Designing a nanobody against a Mumia antibiotic biosynthesis monooxygenase

The target was antibiotic biosynthesis monooxygenase from Mumia, possibly a single domain of it: MVVRRCFAQVTLPLSVARVPLPDNGAARRSRARRSPMTINVVALFTVKEGEGPAFESAIATARPAMLAQEGCERYDLQRRVDDDAAYVLLEAYASGDALRQHGSSAEFTELVAAVTDLLAEPMEVLLLRPVGDQQG

The starting nanobody, numbered sequentially along its chain, was: QVQLVESGGGLVRPGGSLRLSCAASGSLADLDSVGWYRQAPGKQRELVARIDDDGDTLYADSVKGRFTISRDNAKNAVYLQMNSLKPEDTAVYYCNALRIDDTLTFYWGQGTQVTVSS

Predicted complex (target, then binder):
């Protein structure tokens, strides 16, 4: 179980890869980078009828390994109060680089394999930065 | 929007080889990860191989030493060379891509059948 690959990968040059576009406070979107800034994630899932327990089990099984990834600070599955088929995964990453390493990790690819066919529709994802010192 | 189209699947005898190709409609250079999953009848999808934008690779244990993933950004394609094929490799093979920009998006191809049989 080699979960330290993201820290050992020096081939993702943050300072060389891209010139940031000017941003006047709006959520301008470019590919995530090795930014030192926190990225919060809200992932929205709708699961197929009857697949809730399998989905919950897959996330619960994956969660310890996700939290062991460097820079992964939160990985909490929530069910919507008003819809038993609707889930929200609350995640936090110490930097854009941590998010990129998570997205490329063996643990994440295994979770994708486990849950893709349980979903009624593709997941939706919001990438968020804290406003000021309000860390989620 | 990225569309992924697989090709190169087919019927092959045990010990044979196939090369799968995945053509992308957008720039592969903008994708954080591309790779291959497979699904045999009655089984869960499983990762086969992936390659990220810095060239780092990951393989399932069951294919290490037999399969090789590569990408060619100039041709906008990802390849899976499959050698020493076994009946256990029979599956639908799906190209997959991950893009992280102002959101996080997975893209899936429609799949190509690989059948390894006498």
């Amino acid at each position: 179980m080699v979960v330290r690959r993201c820290f050992a990968q020096v081939t993702l040059p943050l300072s060389v890869a891209r010139v940031p576009l000017p941003d006047n406070g709006a959520a301008r979107r470019s590919r995530a980078r090795r930014s030192p800034m926190t990225i919060n994630v809200v992932a929205l899932f709708t699961v197929k009828e009857g697949e809730g327990p399998a989905f919950e089990s897959a996330i619960a099984t994956a969660r310890p390994a996700m939290l062991a990834q460097e820079g992964c600070e939160r990985y909490d599955l929530q069910r919507r109060v008003d819809d038993d088929a609707a889930y929200v995964l609350l995640e936090a990453y110490a930097s854009g680089d941590a998010l990129r390493q998570h997205g490329s990790s063996a643990e994440f690819t295994e979770l994708v394999a486990a849950v893709t066919d349980l979903l009624a529709e593709p997941m939706e994802v919001l990438l968020l930065r804290p406003v000021g010192d309000q860390q989620g | 929007q990225v569309q992924l189209v697989e090709s190169g699947g087919g019927l092959v005898r045990p010990g044979g080889s196939l090369r799968l190709s995945c053509a992308a409609s957008g720039s592969l250079a903008d994708l954080d990860s591309v790779g291959w999953y497979r699904q045999a009848p009655g089984k869960q999808r499983e990762l086969v191989a992936r390659i990220d934008d810095d060239g780092d690779t990951l393989y399932a244990d069951s294919v290490k030493g037999r399969f090789t993933i590569s990408r060619d950004n100039a041709k906008n394609a990802v390849y899976l060379q499959m050698n020493s094929l076994k009946p256990e490799d029979t599956a639908v093979y799906y190209c997959n891509a991950l893009r992280i920009d102002d959101t996080l998006t997975f893209y899936w191809g429609q799949g190509t059948q690989v059948t390894v049989s006498s």

Every structure and binding outcome here came from prediction, and nothing was measured.

The first design changed the binder's Asp52 to Thr in CDR2 and Leu104 to Trp in CDR3. Asp52 had grazed target Ser104, while Leu104 had rested against target Val125. The modelled interface deteriorated sharply, leaving no reliable pose. Tryptophan may have been too bulky beside Val125, although either substitution could have been responsible.

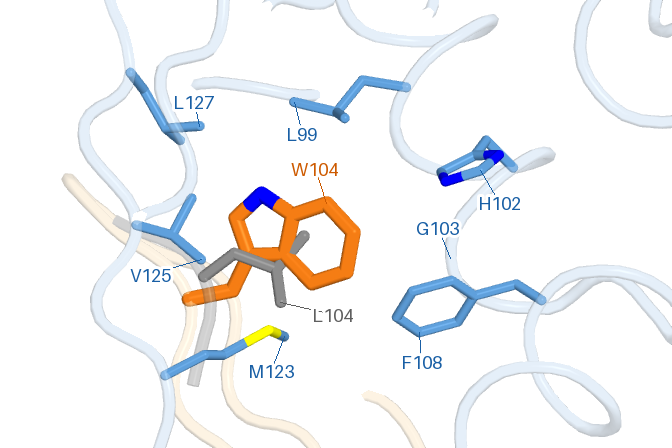
Leu104 to Trp, with the old side chain gray, the new one orange, and target residues including Met123, Val125 and Leu127 blue. The close-ups each come from a single predicted structure, whose polar contacts are dashed; only those that persist from model to model count as bonds in the text.

Again from the starting nanobody came Asp32 to Gly in CDR1 and Leu58 to Asp in CDR2. Asp32 had brushed target Arg100 and Ser104, and Leu58 had leaned on target Ala106. The pair was predicted to be very harmful, and the binder could not be placed with confidence. A charge probably suited alanine's methyl group poorly, and glycine may have loosened CDR1.

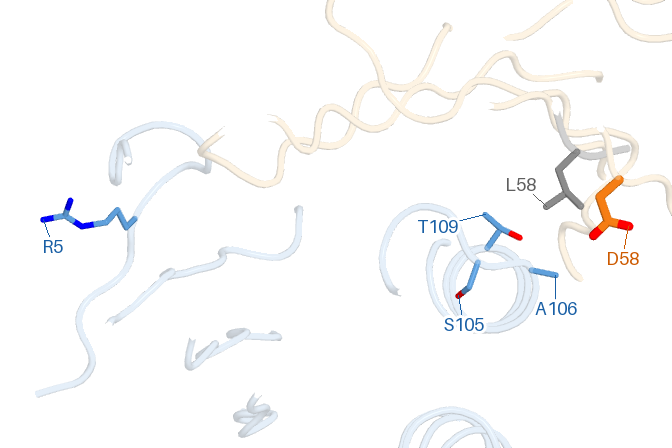
Leu58 to Asp, with target Ser105, Ala106 and Thr109.

Next, the binder took Asp30 to Trp in CDR1 and Ile100 to Phe in CDR3. Asp30 had lacked a lasting partner, whereas Ile100 had sat against target Leu99. This design was far inferior by the score, with no dependable pose. Phenylalanine kept the hydrophobic character, but its flat ring may not have fitted where the branched chain did.

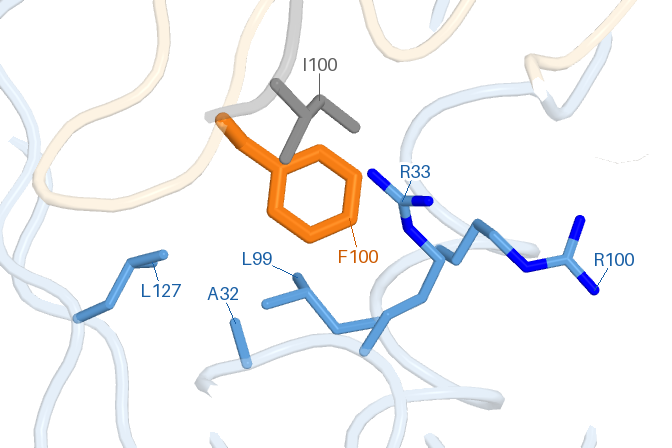
Ile100 to Phe, with target Leu99, Arg100 and Leu127.

Another design neutralized two binder charges, with Asp30 to Ser and, in CDR3, Asp102 to Asn. Asp30 had made no stable contact, and Asp102 had only skimmed target Leu127. The predicted harm was large, and the binding position became uncertain. Those sparse contacts did not explain it, though losing negative charge near an arginine-rich surface was a possible cause.

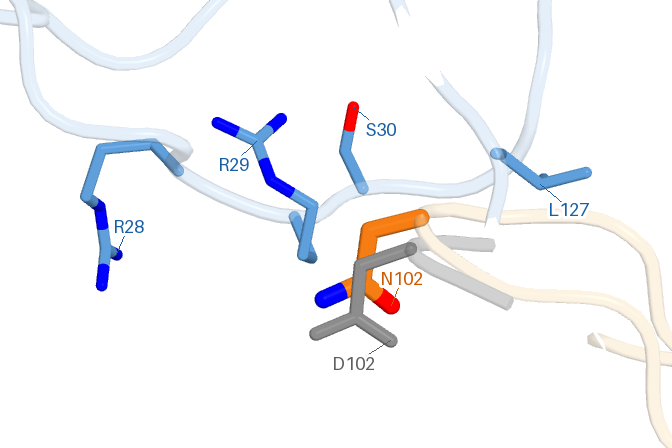
Asp102 to Asn, overlaid on the earlier pose, with target Arg28, Arg29 and Leu127.

Then came the binder's Ser33 to Ile in CDR1 and Asp56 to Ser in CDR2. Ser33 had lightly touched target Ser104, while Asp56 had no regular partner. The modelled interface deteriorated badly, and no trustworthy arrangement emerged. Isoleucine may have crowded a small polar spot, but its effect could not be separated from the lost charge.

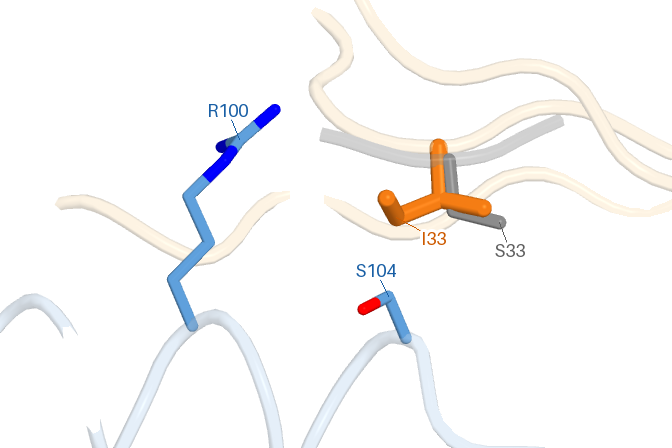
Ser33 to Ile, with target Arg100 and Ser104.

The following design combined Asp32 to Gln with Asp52 to Gly. Both binder aspartates had grazed target Ser104, and Asp32 had also brushed target Arg100. By the score, the result was inferior. The binder shifted, with Gln32 lying against target Arg100, Gly52 making no steady contact, and framework Arg45 losing its packing with target Ala113. Neutral glutamine may have been a poorer partner for arginine than an acid was.

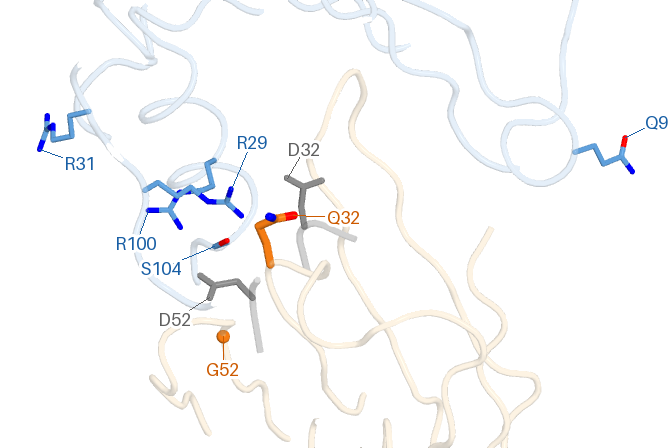
Asp32 to Gln and Asp52 to Gly, with target Arg31, Arg100 and Ser104.

Binder position 32 changed again with Asp32 to Ser, alongside Leu98 to Phe in CDR3. Asp32 had been at the edge of target Arg100 and Ser104, and Leu98 had nestled against target Gly103. These substitutions were predicted to be strongly harmful, yielding no credible pose. Glycine lets a neighbor approach a helix closely, so a larger ring may have run into the backbone.

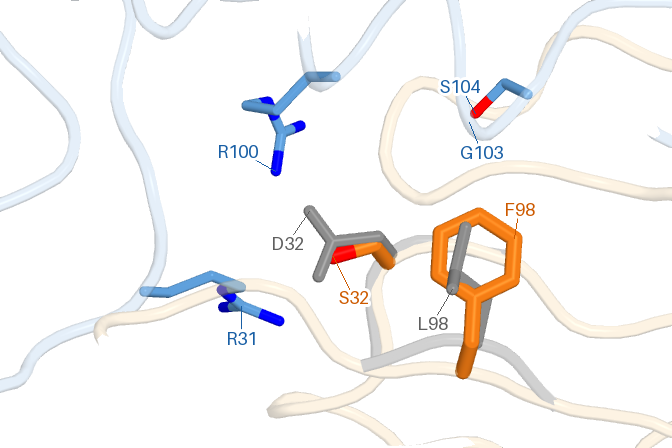
Leu98 to Phe and Asp32 to Ser, overlaid on the earlier pose, with target Arg100, Gly103 and Ser104.

Ser33 to Ala was then paired with Thr103 to Ile in the binder's CDR3. Ser33 had faintly contacted target Ser104, and Thr103 had hydrogen-bonded to the backbone of target Val125. The design proved far inferior by the score, and its placement was unresolved. Isoleucine has no hydroxyl, so losing that bond to the target's strand was a plausible cause.

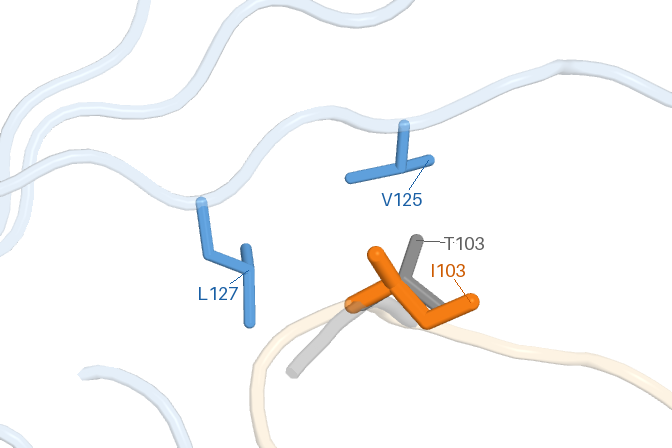
Thr103 to Ile, overlaid on the earlier pose, with target Val125 and Leu127.

The next design brought together the binder's Asp52 to Thr and Leu98 to Phe, replacing a light touch on target Ser104 and packing against target Gly103, respectively. The modelled interface deteriorated severely, without a reliable pose. Each substitution had now fared poorly with two different partners, which cast suspicion on both but isolated neither.

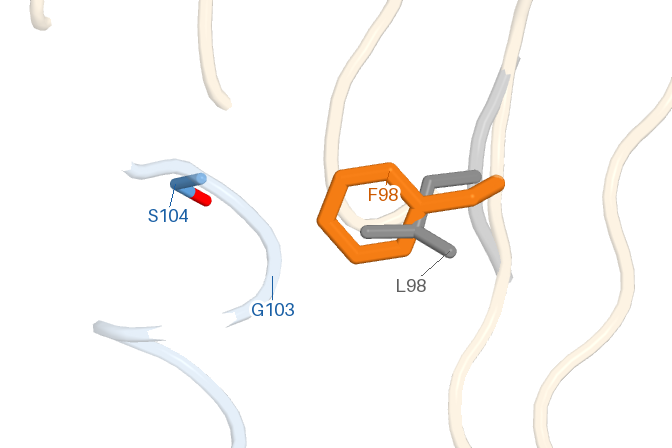
Leu98 to Phe, overlaid on the earlier pose, with target Gly103 and Ser104.

Within the binder's CDR1 came Leu28 to Ile and Leu31 to Met. Neither leucine had held a steady contact with the target. The pair was predicted to be helpful, and both substitutions entered the working design. The new residues made no lasting contact either, and binder Tyr37 lost its hydrogen bond to the backbone of target Thr109. The contacts therefore did not explain the gain, which perhaps arose from how the loop packed internally.

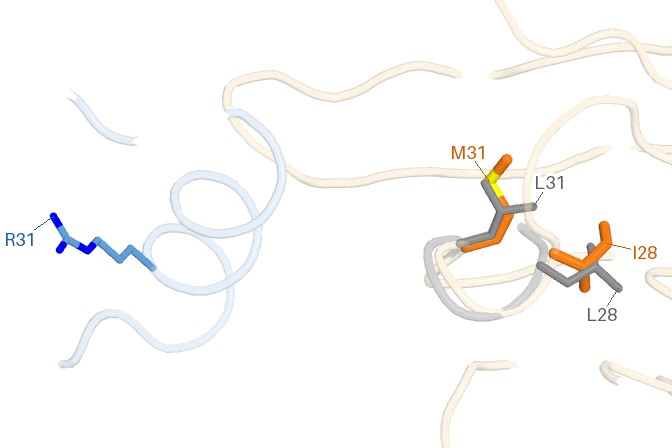
Leu28 to Ile and Leu31 to Met, with target Arg31.

On that new background, the binder received Leu58 to Ile and Ile100 to Phe. The old side chains had lain against target Ala106 and Leu99, respectively. This version was far inferior by the score and could not be positioned reliably. Phenylalanine was again a suspect, although moving the branch nearer the backbone at position 58 could also have spoiled the fit.

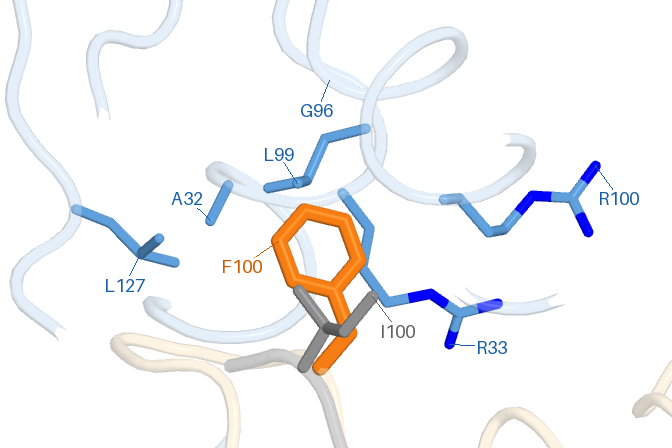
Ile100 to Phe, overlaid on the earlier pose, with target Gly96, Leu99 and Arg100.

Another design joined the binder's Leu58 to Pro with Asp101 to Gly in CDR3. Leu58 had covered target Ala106, while Asp101 had skimmed target Arg29, Ala32 and Leu127. Together they were predicted to be very harmful, and no convincing complex formed. Proline restricts the backbone and lacks an amide hydrogen, so it may have distorted the end of CDR2.

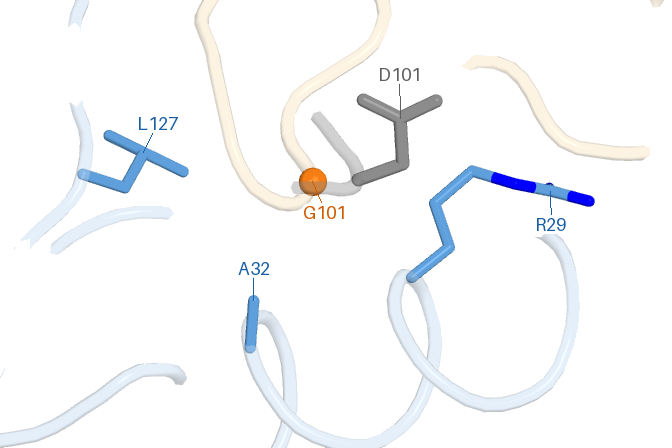
Asp101 to Gly, overlaid on the earlier pose, with target Arg29, Ala32 and Leu127.

Asp101 to Gly appeared again, now with Phe106 to Leu, also in the binder's CDR3. Asp101 had made those same glancing contacts, and Phe106 had pressed against target Phe108 and Val112. The modelled interface improved, and the working design took on both substitutions.

In a shifted pose, Gly101 brushed target Val19, Leu21 and Leu127, Leu106 settled against target Val112 and Met123, and binder Leu98 gained packing with target Phe108. A smaller hydrophobic side chain and a more flexible loop may together have let CDR3 seat differently. The result also pointed toward proline as the trouble in the preceding design.

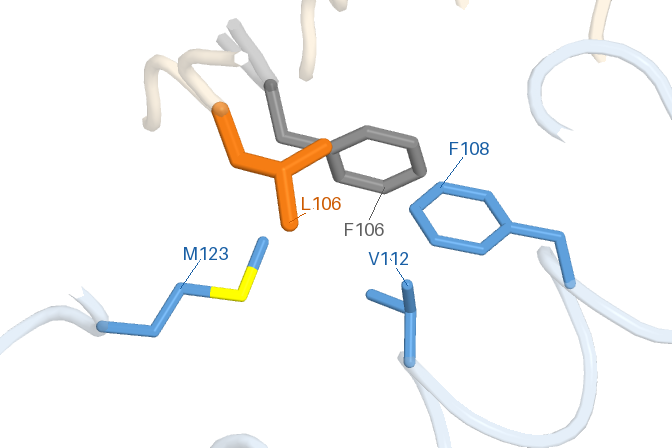
Phe106 to Leu, with target Phe108, Val112 and Met123.

From there, the binder took Asp102 to Glu and Leu104 to Val. Asp102 had by now come to rest against target Arg18, with a backbone-to-backbone hydrogen bond to target Val19, while Leu104 had stayed on target Val125. The pair was predicted to be harmless but brought no clear gain, so it was not kept. The pose moved, and Glu102 only grazed target Ala17 and Leu127. Meanwhile, Val104 met target Val125 and Leu127, and binder Arg45 picked up packing with target Ala113. Gains and losses may have roughly cancelled.

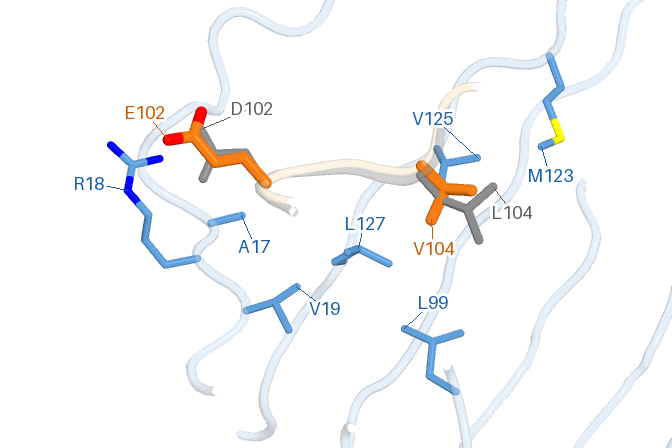
Asp102 to Glu and Leu104 to Val, with target Ala17, Arg18, Val19, Val125 and Leu127.

The next design shortened two binder side chains, with Ile100 to Val and Leu104 to Gly. Their partners had been target Leu99 and Val125, respectively. The modelled interface deteriorated greatly, leaving the pose in doubt. Since valine had been tolerated at position 104, removing that side chain altogether probably cost hydrophobic packing, though trimming Ile100 may have contributed.

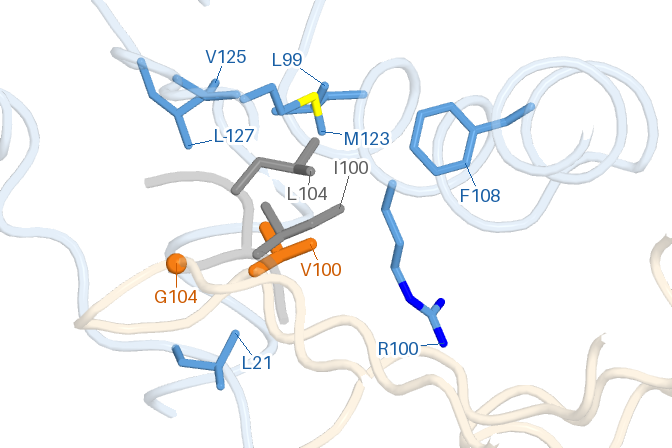
Ile100 to Val and Leu104 to Gly, overlaid on the earlier pose, with target Leu99, Val125 and Leu127.

Then the binder's Asp54 to Trp in CDR2 accompanied Leu98 to Val. Asp54 had formed a salt bridge with target Arg100, and Leu98 had spanned target Gly103 and Phe108. By the score this was far inferior, with no dependable placement. Tryptophan could not supply the charge, and valine may have been too short to preserve the packing.

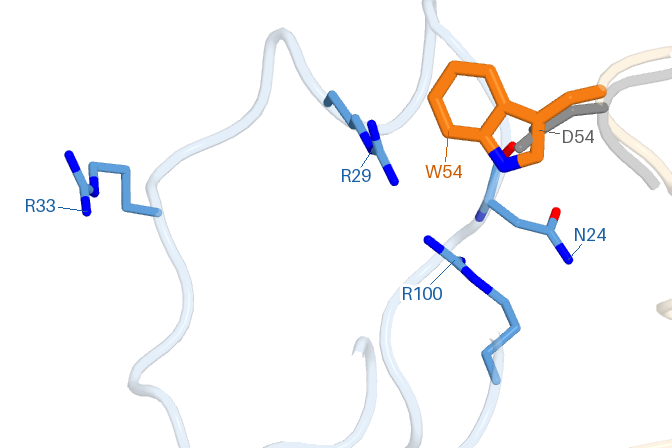
Asp54 to Trp, with target Arg29, Arg33 and Arg100.

A further design combined the binder's Leu58 to Tyr with Leu106 to Phe, restoring the original residue at 106. Leu58 had contacted target Ala106, and Leu106 had lain against target Val112 and Met123. The combination was predicted to be highly harmful and gave no reliable pose. Phenylalanine had been accommodated earlier, making tyrosine's bulk a likely cause, although the shifted CDR3 may no longer have suited a ring.

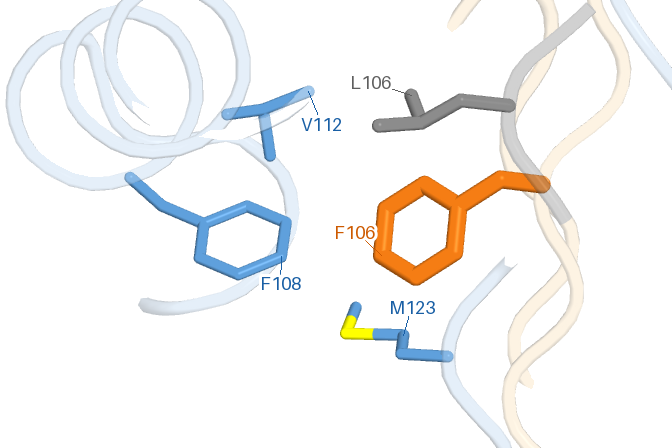
Leu106 to Phe, with target Phe108, Val112 and Met123.

The best design overall carried Leu28 to Ile, Leu31 to Met, Asp101 to Gly and Phe106 to Leu. It was far superior to the start by the score, with a confidently predicted interface.

Its sequence was: QVQLVESGGGLVRPGGSLRLSCAASGSIADMDSVGWYRQAPGKQRELVARIDDDGDTLYADSVKGRFTISRDNAKNAVYLQMNSLKPEDTAVYYCNALRIGDTLTLYWGQGTQVTVSS

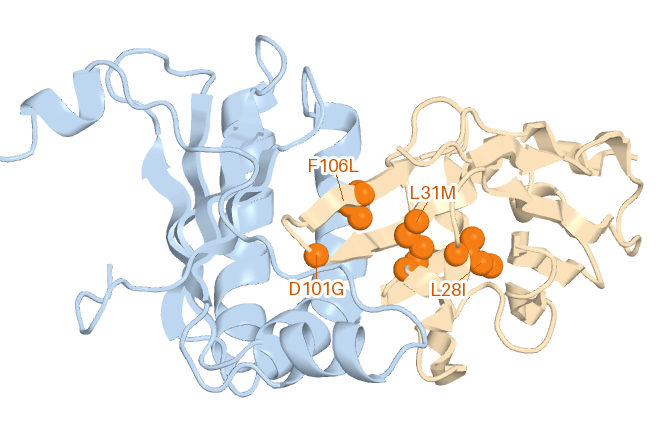
The whole final complex, with the target pale blue, the binder pale orange, and side chains differing from the start as orange spheres.

Taken together, the predictions favored medium-sized aliphatic side chains on the binder: Leu58 against target Ala106, Leu98 against target Gly103 and Phe108, Ile100 against target Leu99, Leu104 against target Val125, and Leu106 against target Val112 and Met123. They also favored acids facing the target's arginines. Binder Asp32, Asp53 and Asp54 formed salt bridges with target Arg100, and Asp53 also reached target Arg29 and Arg33. Beside the flexible Gly101, binder Asp102 and Thr103 hydrogen-bonded to the target backbone at Val19 and Val125, respectively.

Other support came from binder residues that were never varied. Tyr37, Gln44, Leu47 and Trp108 lined the target's helical stretch from Thr109 to Thr116, Gln39 and Arg45 engaged target Asp117, and Arg50 bonded to the backbone of target Ser104.

The predictions argued against aromatic rings at binder positions 58, 98, 100 and 104, other replacements of Leu58, stripping back the hydrophobic contacts, and giving up the Thr103 hydroxyl or the arginine-facing acids. Because every substitution came with a partner, each of these preferences remained an inference.